Q: The target is the Toprim domain of recombination protein RecR from Halorhodospira halophila.

Target sequence: TLLCVVESSADVFALEQATDFQGLYFVLGGALSPLDGIGPEELGLDRLQQRLEAGEVEEIILATNPTIEGEATAHYVQSLAAERGVRTTRIAHGVP

Starting nanobody, numbered sequentially along the chain: EVQLVESGGGVVQPGGSLRLSCAASGFDFTIFMMYWYRQAAGIERELIASIASNGATAYVDSVKGRFTISRDNSENTMYLQMNSLRAEDTGLYYCTAVVYLYSSSSSNRHKPYWGQGTLVTVSS

Modelled complex:
């Protein structure tokens, strides 16, 4: 199963209009931000980790924004996936 | 106890260079994601660069190509090399450290730690 990780529900809407992606989405509700106090728990990444451990996910598509926060979040998710042998692909956020 | 101490700020002319240091103590530096923020007068604090525990870096466009973030795990120190400085780079520069781990203690491991800031003034 393909899992696309995005920062917001608006990103899902944009990707659904722009692509023929037929996998599932994981909506973070934000990005890692020390200043705003947003850590992995606030983004539900404990639940993502559990899904990866269950072996349900074959590949993660990292579609967070091309910001420092989005890249840090993508890096964190890449680390989670790598520890569990799940492939990751980083794409630029927005319409291809 | 986690402590972060910035140094290296000062007054420099436009086009000049400065190297900021963030010395860390009280924790295992190698597991932290490290950041530089800056704050100019009348503006909100802005994130300008990051370096992950594995050395991966990211920058905002306004400093890309001019600033280089690095870390020396043997010295427990993060650096920001700032070249081609401009008046708009004037501000208070903060280092920040955070650990994003789930696998152990329920304590505040993801809580960010902040330094006191070091002032950079770019002025002729």

A: All the structures and binding outcomes discussed here are computed predictions, not measurements.

Q: The first variant combines F32E and P112Y. The binder's Phe32, in CDR1, has no stable target contact, while its Pro112, in CDR3, rests on target Pro34. Do these edits undermine what the starting design does well?

A: No, they are predicted to improve on it greatly, and this becomes the running best. Tyr112 lies against target Ser33, Pro34, Ile38 and Gly39 and hydrogen-bonds to the Ile38 backbone, while Glu32 makes no lasting contact. The pose shifts: among other changes, binder Met33 reaches target Tyr76, and binder Tyr100 leaves target Leu32 and Pro40. A broad ring covering the target loop plausibly helps, but the edits are not separated.

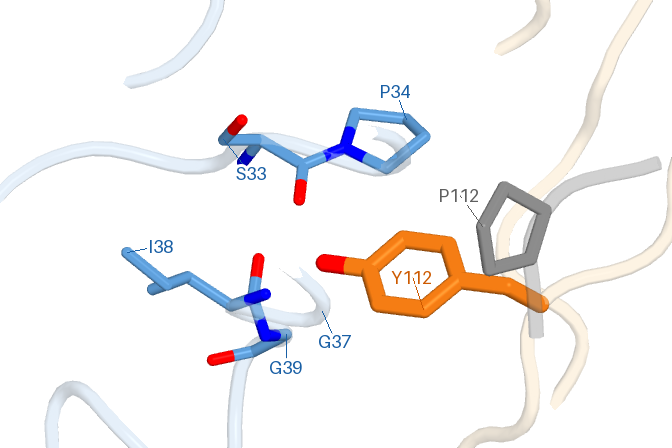
P112Y, with the old side chain in gray, the new one in orange, and target Ser33, Pro34, Gly37, Ile38 and Gly39 in blue. Only one of the repeated predictions is pictured each time, with dashes for its possible hydrogen bonds; the text goes by what most predictions agree on, which may be fewer bonds.

Q: Binder Thr57, in CDR2, only grazes target His75. How does T57Y compare with the running best?

A: It is predicted to outperform it and is carried forward. Tyr57 still only grazes His75, and binder Arg109 loses contact with target Glu41, so the contacts do not explain the gain.

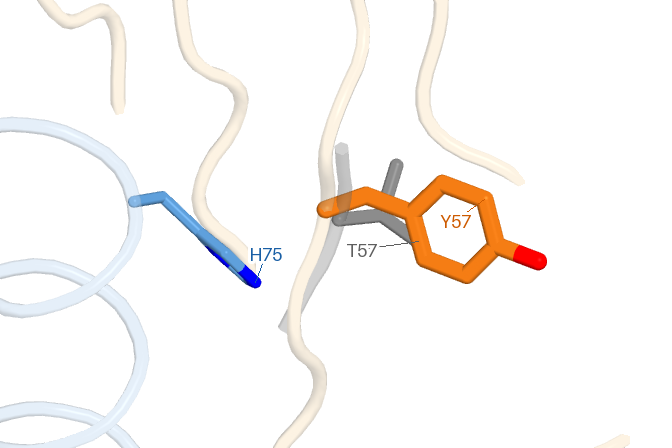
T57Y beside target His75.

Q: Binder Tyr59, in CDR2, brushes target Ile68. In CDR3, His110 sits against target Pro40 and Glu41 and hydrogen-bonds to Glu41 and Tyr76. How would binding shift with Y59F and H110V?

A: It is predicted to weaken sharply, so neither is kept. No reliable pose emerges. Valine cannot make histidine's side-chain hydrogen bonds, which is a likely cost, though Y59F may contribute.

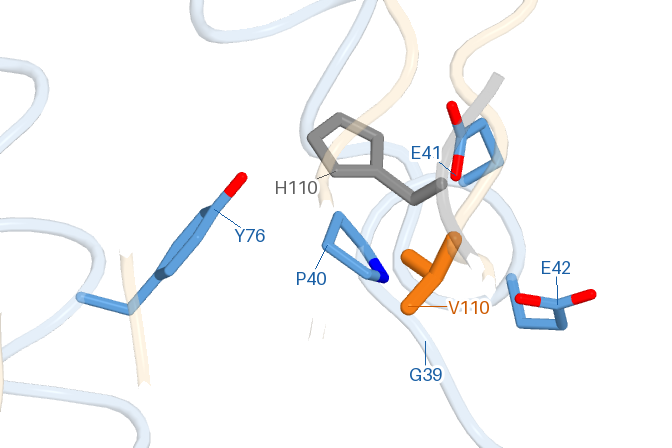
H110V, with the variant laid onto the earlier design's pose, near target Pro40, Glu41 and Tyr76.

Q: In CDR2, Ser50 lightly touches target Ile68 and Ala72, and Tyr57 skims target His75. Do S50A and Y57L undermine the running best?

A: Yes, severely in the prediction, and both are dropped. The binder cannot be placed with confidence, so there are no contacts to show whether losing the serine hydroxyl, the tyrosine or both is responsible.

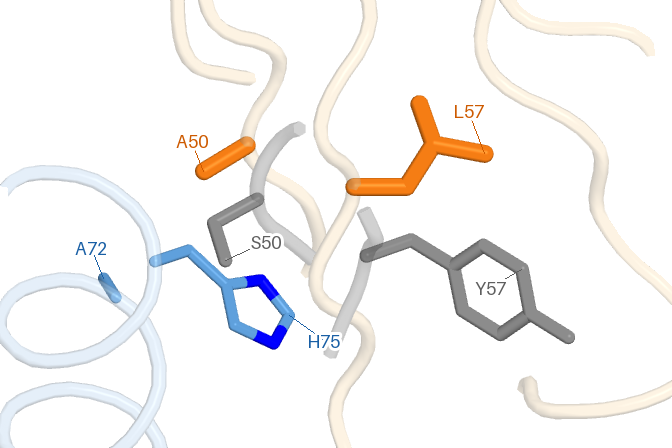
S50A and Y57L with target Ala72 and His75.

Q: Evaluate H110F alone, which replaces the binder histidine that bonds to target Glu41 and Tyr76.

A: It is expected to fall far short of the running best, so His110 stays. The pose is again uncertain. Phenylalanine supplies a ring but no polar atoms, which suggests that this site needs histidine's hydrogen bonding. The valine variant fits that reading.

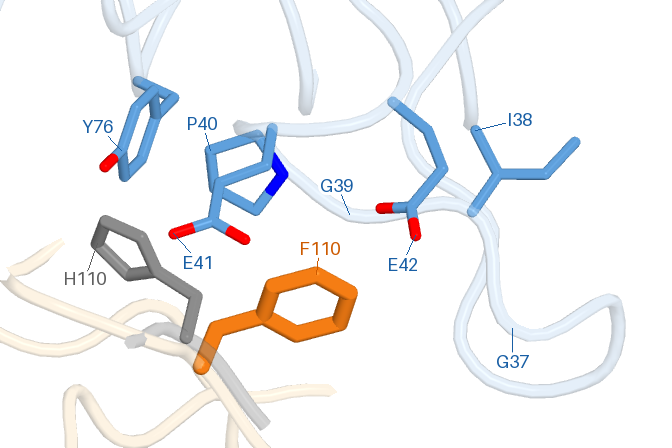
H110F among target residues including Pro40, Glu41 and Tyr76.

Q: Binder Val98, in CDR3, leans on target Pro40. How would binding shift with V98L?

A: It is predicted to strengthen, making this the running best. Leu98 keeps Pro40 and also reaches target Tyr76, so the longer hydrophobic side chain probably fills space between them. Binder Tyr112 gains a hydrogen bond to the target's Ser33 backbone and binder Ala58 meets target Glu71, although His110 loses its backbone bond to target Glu41.

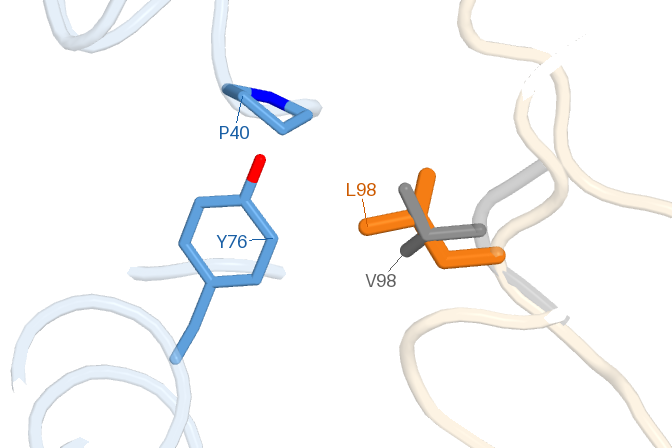
V98L with target Pro40 and Tyr76.

Q: Binder Asn54, in CDR2, just reaches target Gln78 and Ser79. Does N54D undermine the running best?

A: No, it keeps pace in the prediction, but is not adopted. Asp54 only brushes Ser79, probably too peripheral a contact for the added charge to matter.

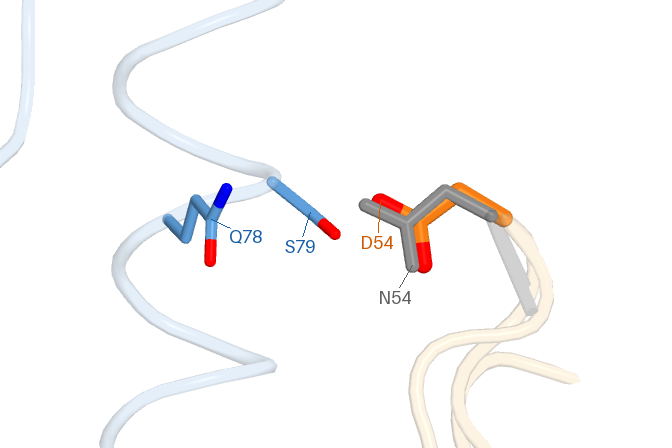
N54D near target Gln78 and Ser79.

Q: Binder Tyr112 covers target Ser33, Pro34, Gly37, Ile38 and Gly39, bonding to the backbones of Ser33 and Ile38. How does Y112F compare?

A: It probably matches the running best, which keeps tyrosine. Phe112 covers the same residues without the hydrogen bonds, suggesting that the ring matters more than its hydroxyl.

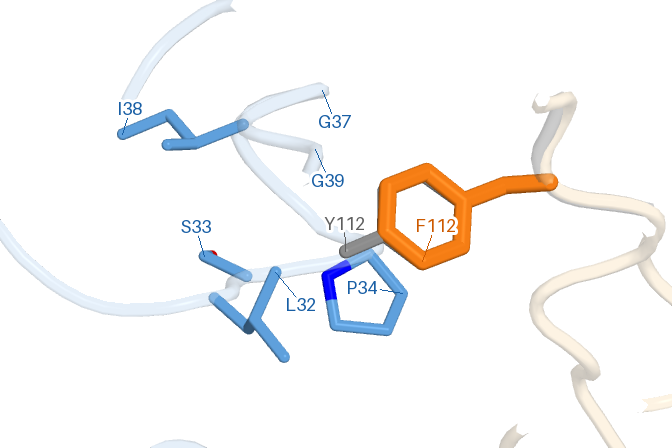
Y112F against target Leu32, Ser33, Pro34, Gly37, Ile38 and Gly39.

Q: Binder Asn108, in CDR3, rests against target Glu41. What would N108S do to binding?

A: Predicted binding hardly shifts, and Asn108 stays. Ser108 keeps the contact and adds a hydrogen bond to Glu41, while binder Ala58 loses target Glu71. The new bond may do little more than replace one with water.

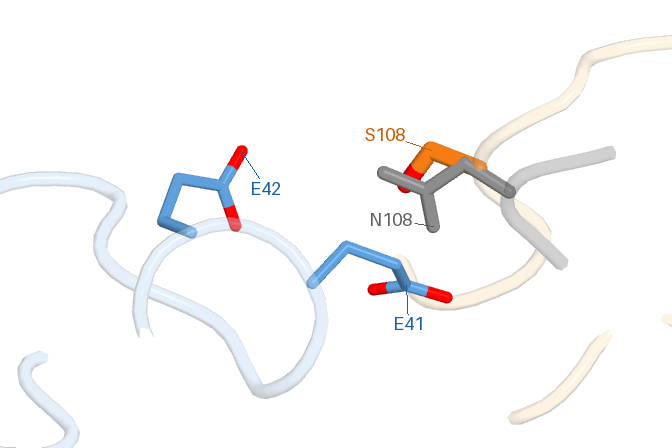
N108S beside target Glu41 and Glu42.

Q: Its neighbour Ser107 makes only glancing contact with target Glu41. Does S107G undermine the running best?

A: No, it is predicted to hold level, and the running best is unchanged. Gly107 has no persistent contact, and binder Asn108 slips off Glu41, so these contacts appear dispensable.

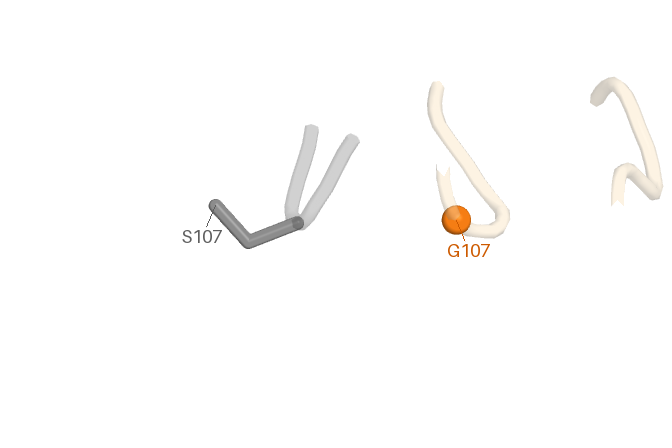
S107G, with the old binder laid onto the new pose and no target residue close enough to draw.

Q: Binder Ala58, in CDR2, sits against target Glu71. Evaluate A58K against the running best.

A: It probably underperforms and is not kept. Lys58 touches target Ile68 as well as Glu71. Some contacts form elsewhere, but binder Glu32 loses a hydrogen bond it now makes to target Tyr76, and binder Met33 and Arg45 leave target Tyr76 and Leu35, respectively. Although lysine complements glutamate in charge, its length may unsettle the wider fit.

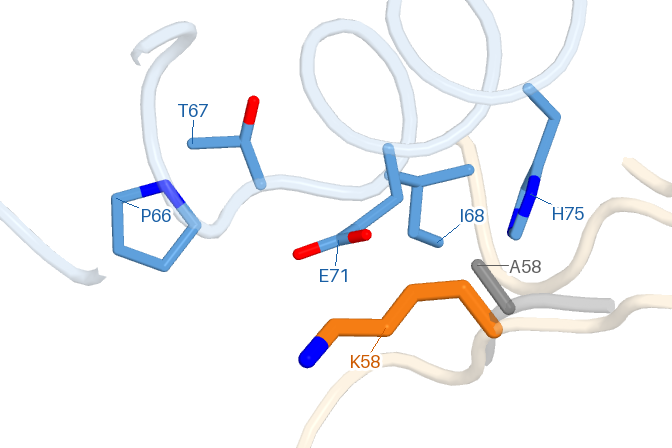
A58K with target residues including Ile68, Glu71 and His75.

Q: How would binding shift with S107R, at the binder serine that grazes target Glu41?

A: No real shift is predicted, so serine remains. Arg107 also only grazes Glu41. With glycine and arginine both tolerated, this position seems to contribute little.

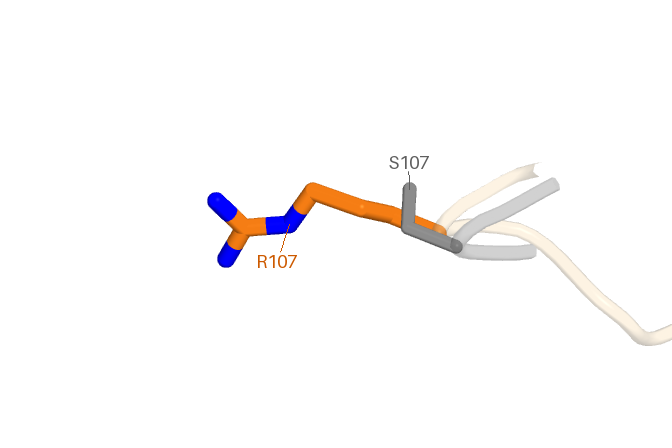
S107R, with no target residue near enough to be drawn.

Q: Binder Met33, in CDR1, contacts target Ala72 and Tyr76, while Tyr112 spans the target stretch from Ser33 to Gly39. Do M33V and Y112I undermine the running best?

A: Yes, they are predicted to, and neither is kept. Val33 scarcely reaches Tyr76, and Ile112 retains only target Pro34 and Gly37, without hydrogen bonds. Both replacements cover less of the target, so either could account for the loss.

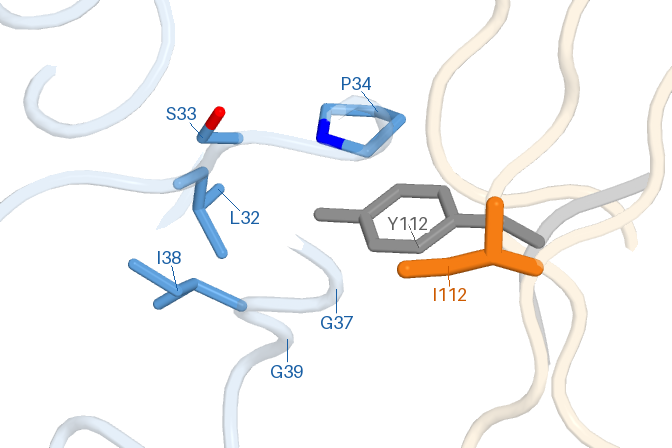
Y112I against target Leu32, Ser33, Pro34, Gly37, Ile38 and Gly39.

Q: In CDR2, Ala52 skims target His75 and Ala58 meets target Glu71. How does a variant with A52N and A58M compare?

A: It is predicted to do far worse, so both alanines stay. Asn52 bonds to the His75 backbone, and Met58 lies against Glu71 and His75. However, hydrogen bonds disappear between binder Tyr37 and the target's Leu35 backbone, and between binder His110 and target Tyr76. Added bulk may push the binder out of position, though neither edit can be singled out.

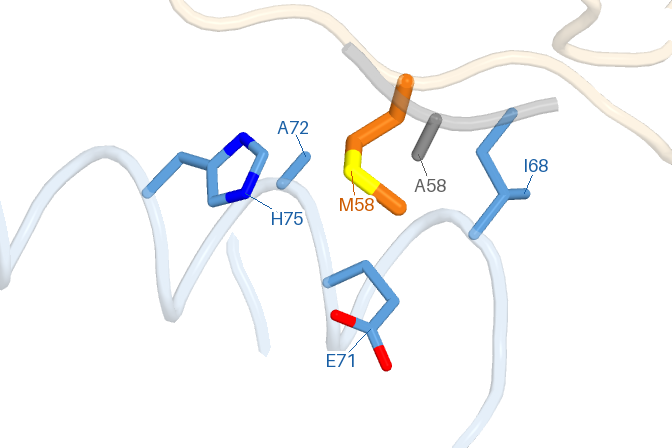
A58M with target Ile68, Glu71, Ala72 and His75.

Q: Binder Tyr35, in CDR1, presses on target Pro34. How would binding respond to Y35F?

A: It is expected to stay about the same, and tyrosine is retained. Phe35 still meets Pro34, so the ring is probably sufficient, even though binder Tyr112 loses its bond to the target's Ser33 backbone.

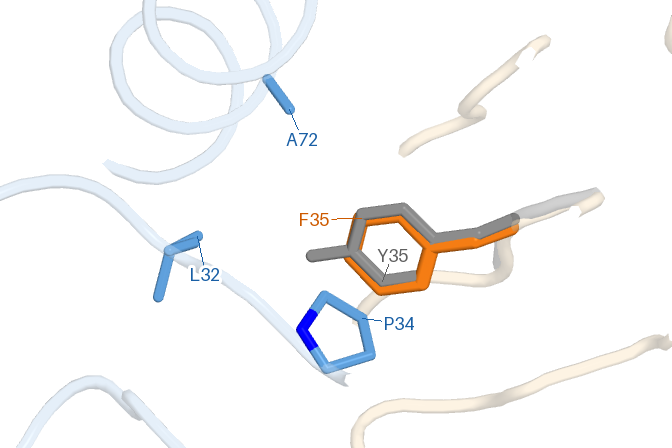
Y35F near target Leu32, Pro34 and Ala72.

Q: Binder Asn54 brushes target Gln78 and Ser79, and binder Tyr57 brushes target His75. Do N54Y and Y57K undermine the running best?

A: No, the pair is predicted to keep pace, without replacing it. Tyr54 settles against target Ser79 and Ala82, Lys57 only skims His75, and binder Ala58 loses target Glu71. The edits may each be neutral or may offset one another.

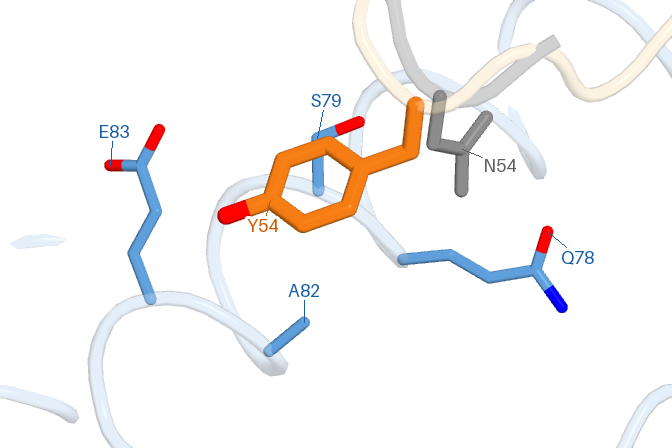
N54Y with target Gln78, Ser79, Ala82 and Glu83.

Q: Which design comes out best overall?

A: The one carrying F32E, T57Y, V98L and P112Y. It is predicted to bind far better than the start, with a confidently modelled interface.

Its sequence: EVQLVESGGGVVQPGGSLRLSCAASGFDFTIEMMYWYRQAAGIERELIASIASNGAYAYVDSVKGRFTISRDNSENTMYLQMNSLRAEDTGLYYCTALVYLYSSSSSNRHKYYWGQGTLVTVSS

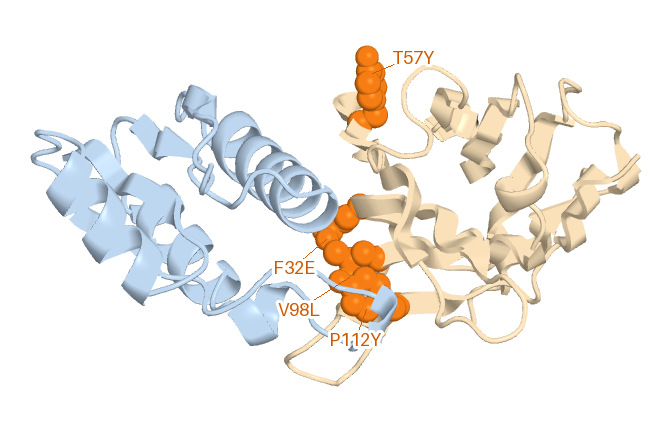
The whole final complex, with the target in pale blue, the binder in pale orange and the side chains that differ from the start as orange spheres.

Q: What does this target want from a binder?

A: The predictions favor aromatic cover around target Pro34 and Leu35, supplied by binder Tyr35, Tyr37 and Trp114, with a ring at binder position 112 extending over the adjoining loop. Phenylalanine serves about as well as tyrosine at either 35 or 112, while Tyr37 adds a hydrogen bond to the target backbone.

Around target Pro40, Glu41 and Tyr76, they favor a hydrogen-bonding histidine at binder position 110 and leucine over valine at 98. Binder Glu32 and Met33 also engage Tyr76, although their separate contributions are unresolved. Along the target helix from Ile68 to His75, binder Leu47 provides hydrophobic contact and a small residue seems to suit position 58. Tyrosine is favored over threonine at 57, for reasons that remain unclear.

The predictions argue against nonpolar replacements for binder His110 and long side chains at 58, and against the pairs S50A with Y57L and M33V with Y112I. The variants at binder positions 54, 107 and 108 change little, so extra charges or hydrogen bonds at the rim appear to matter less than preserving the central fit.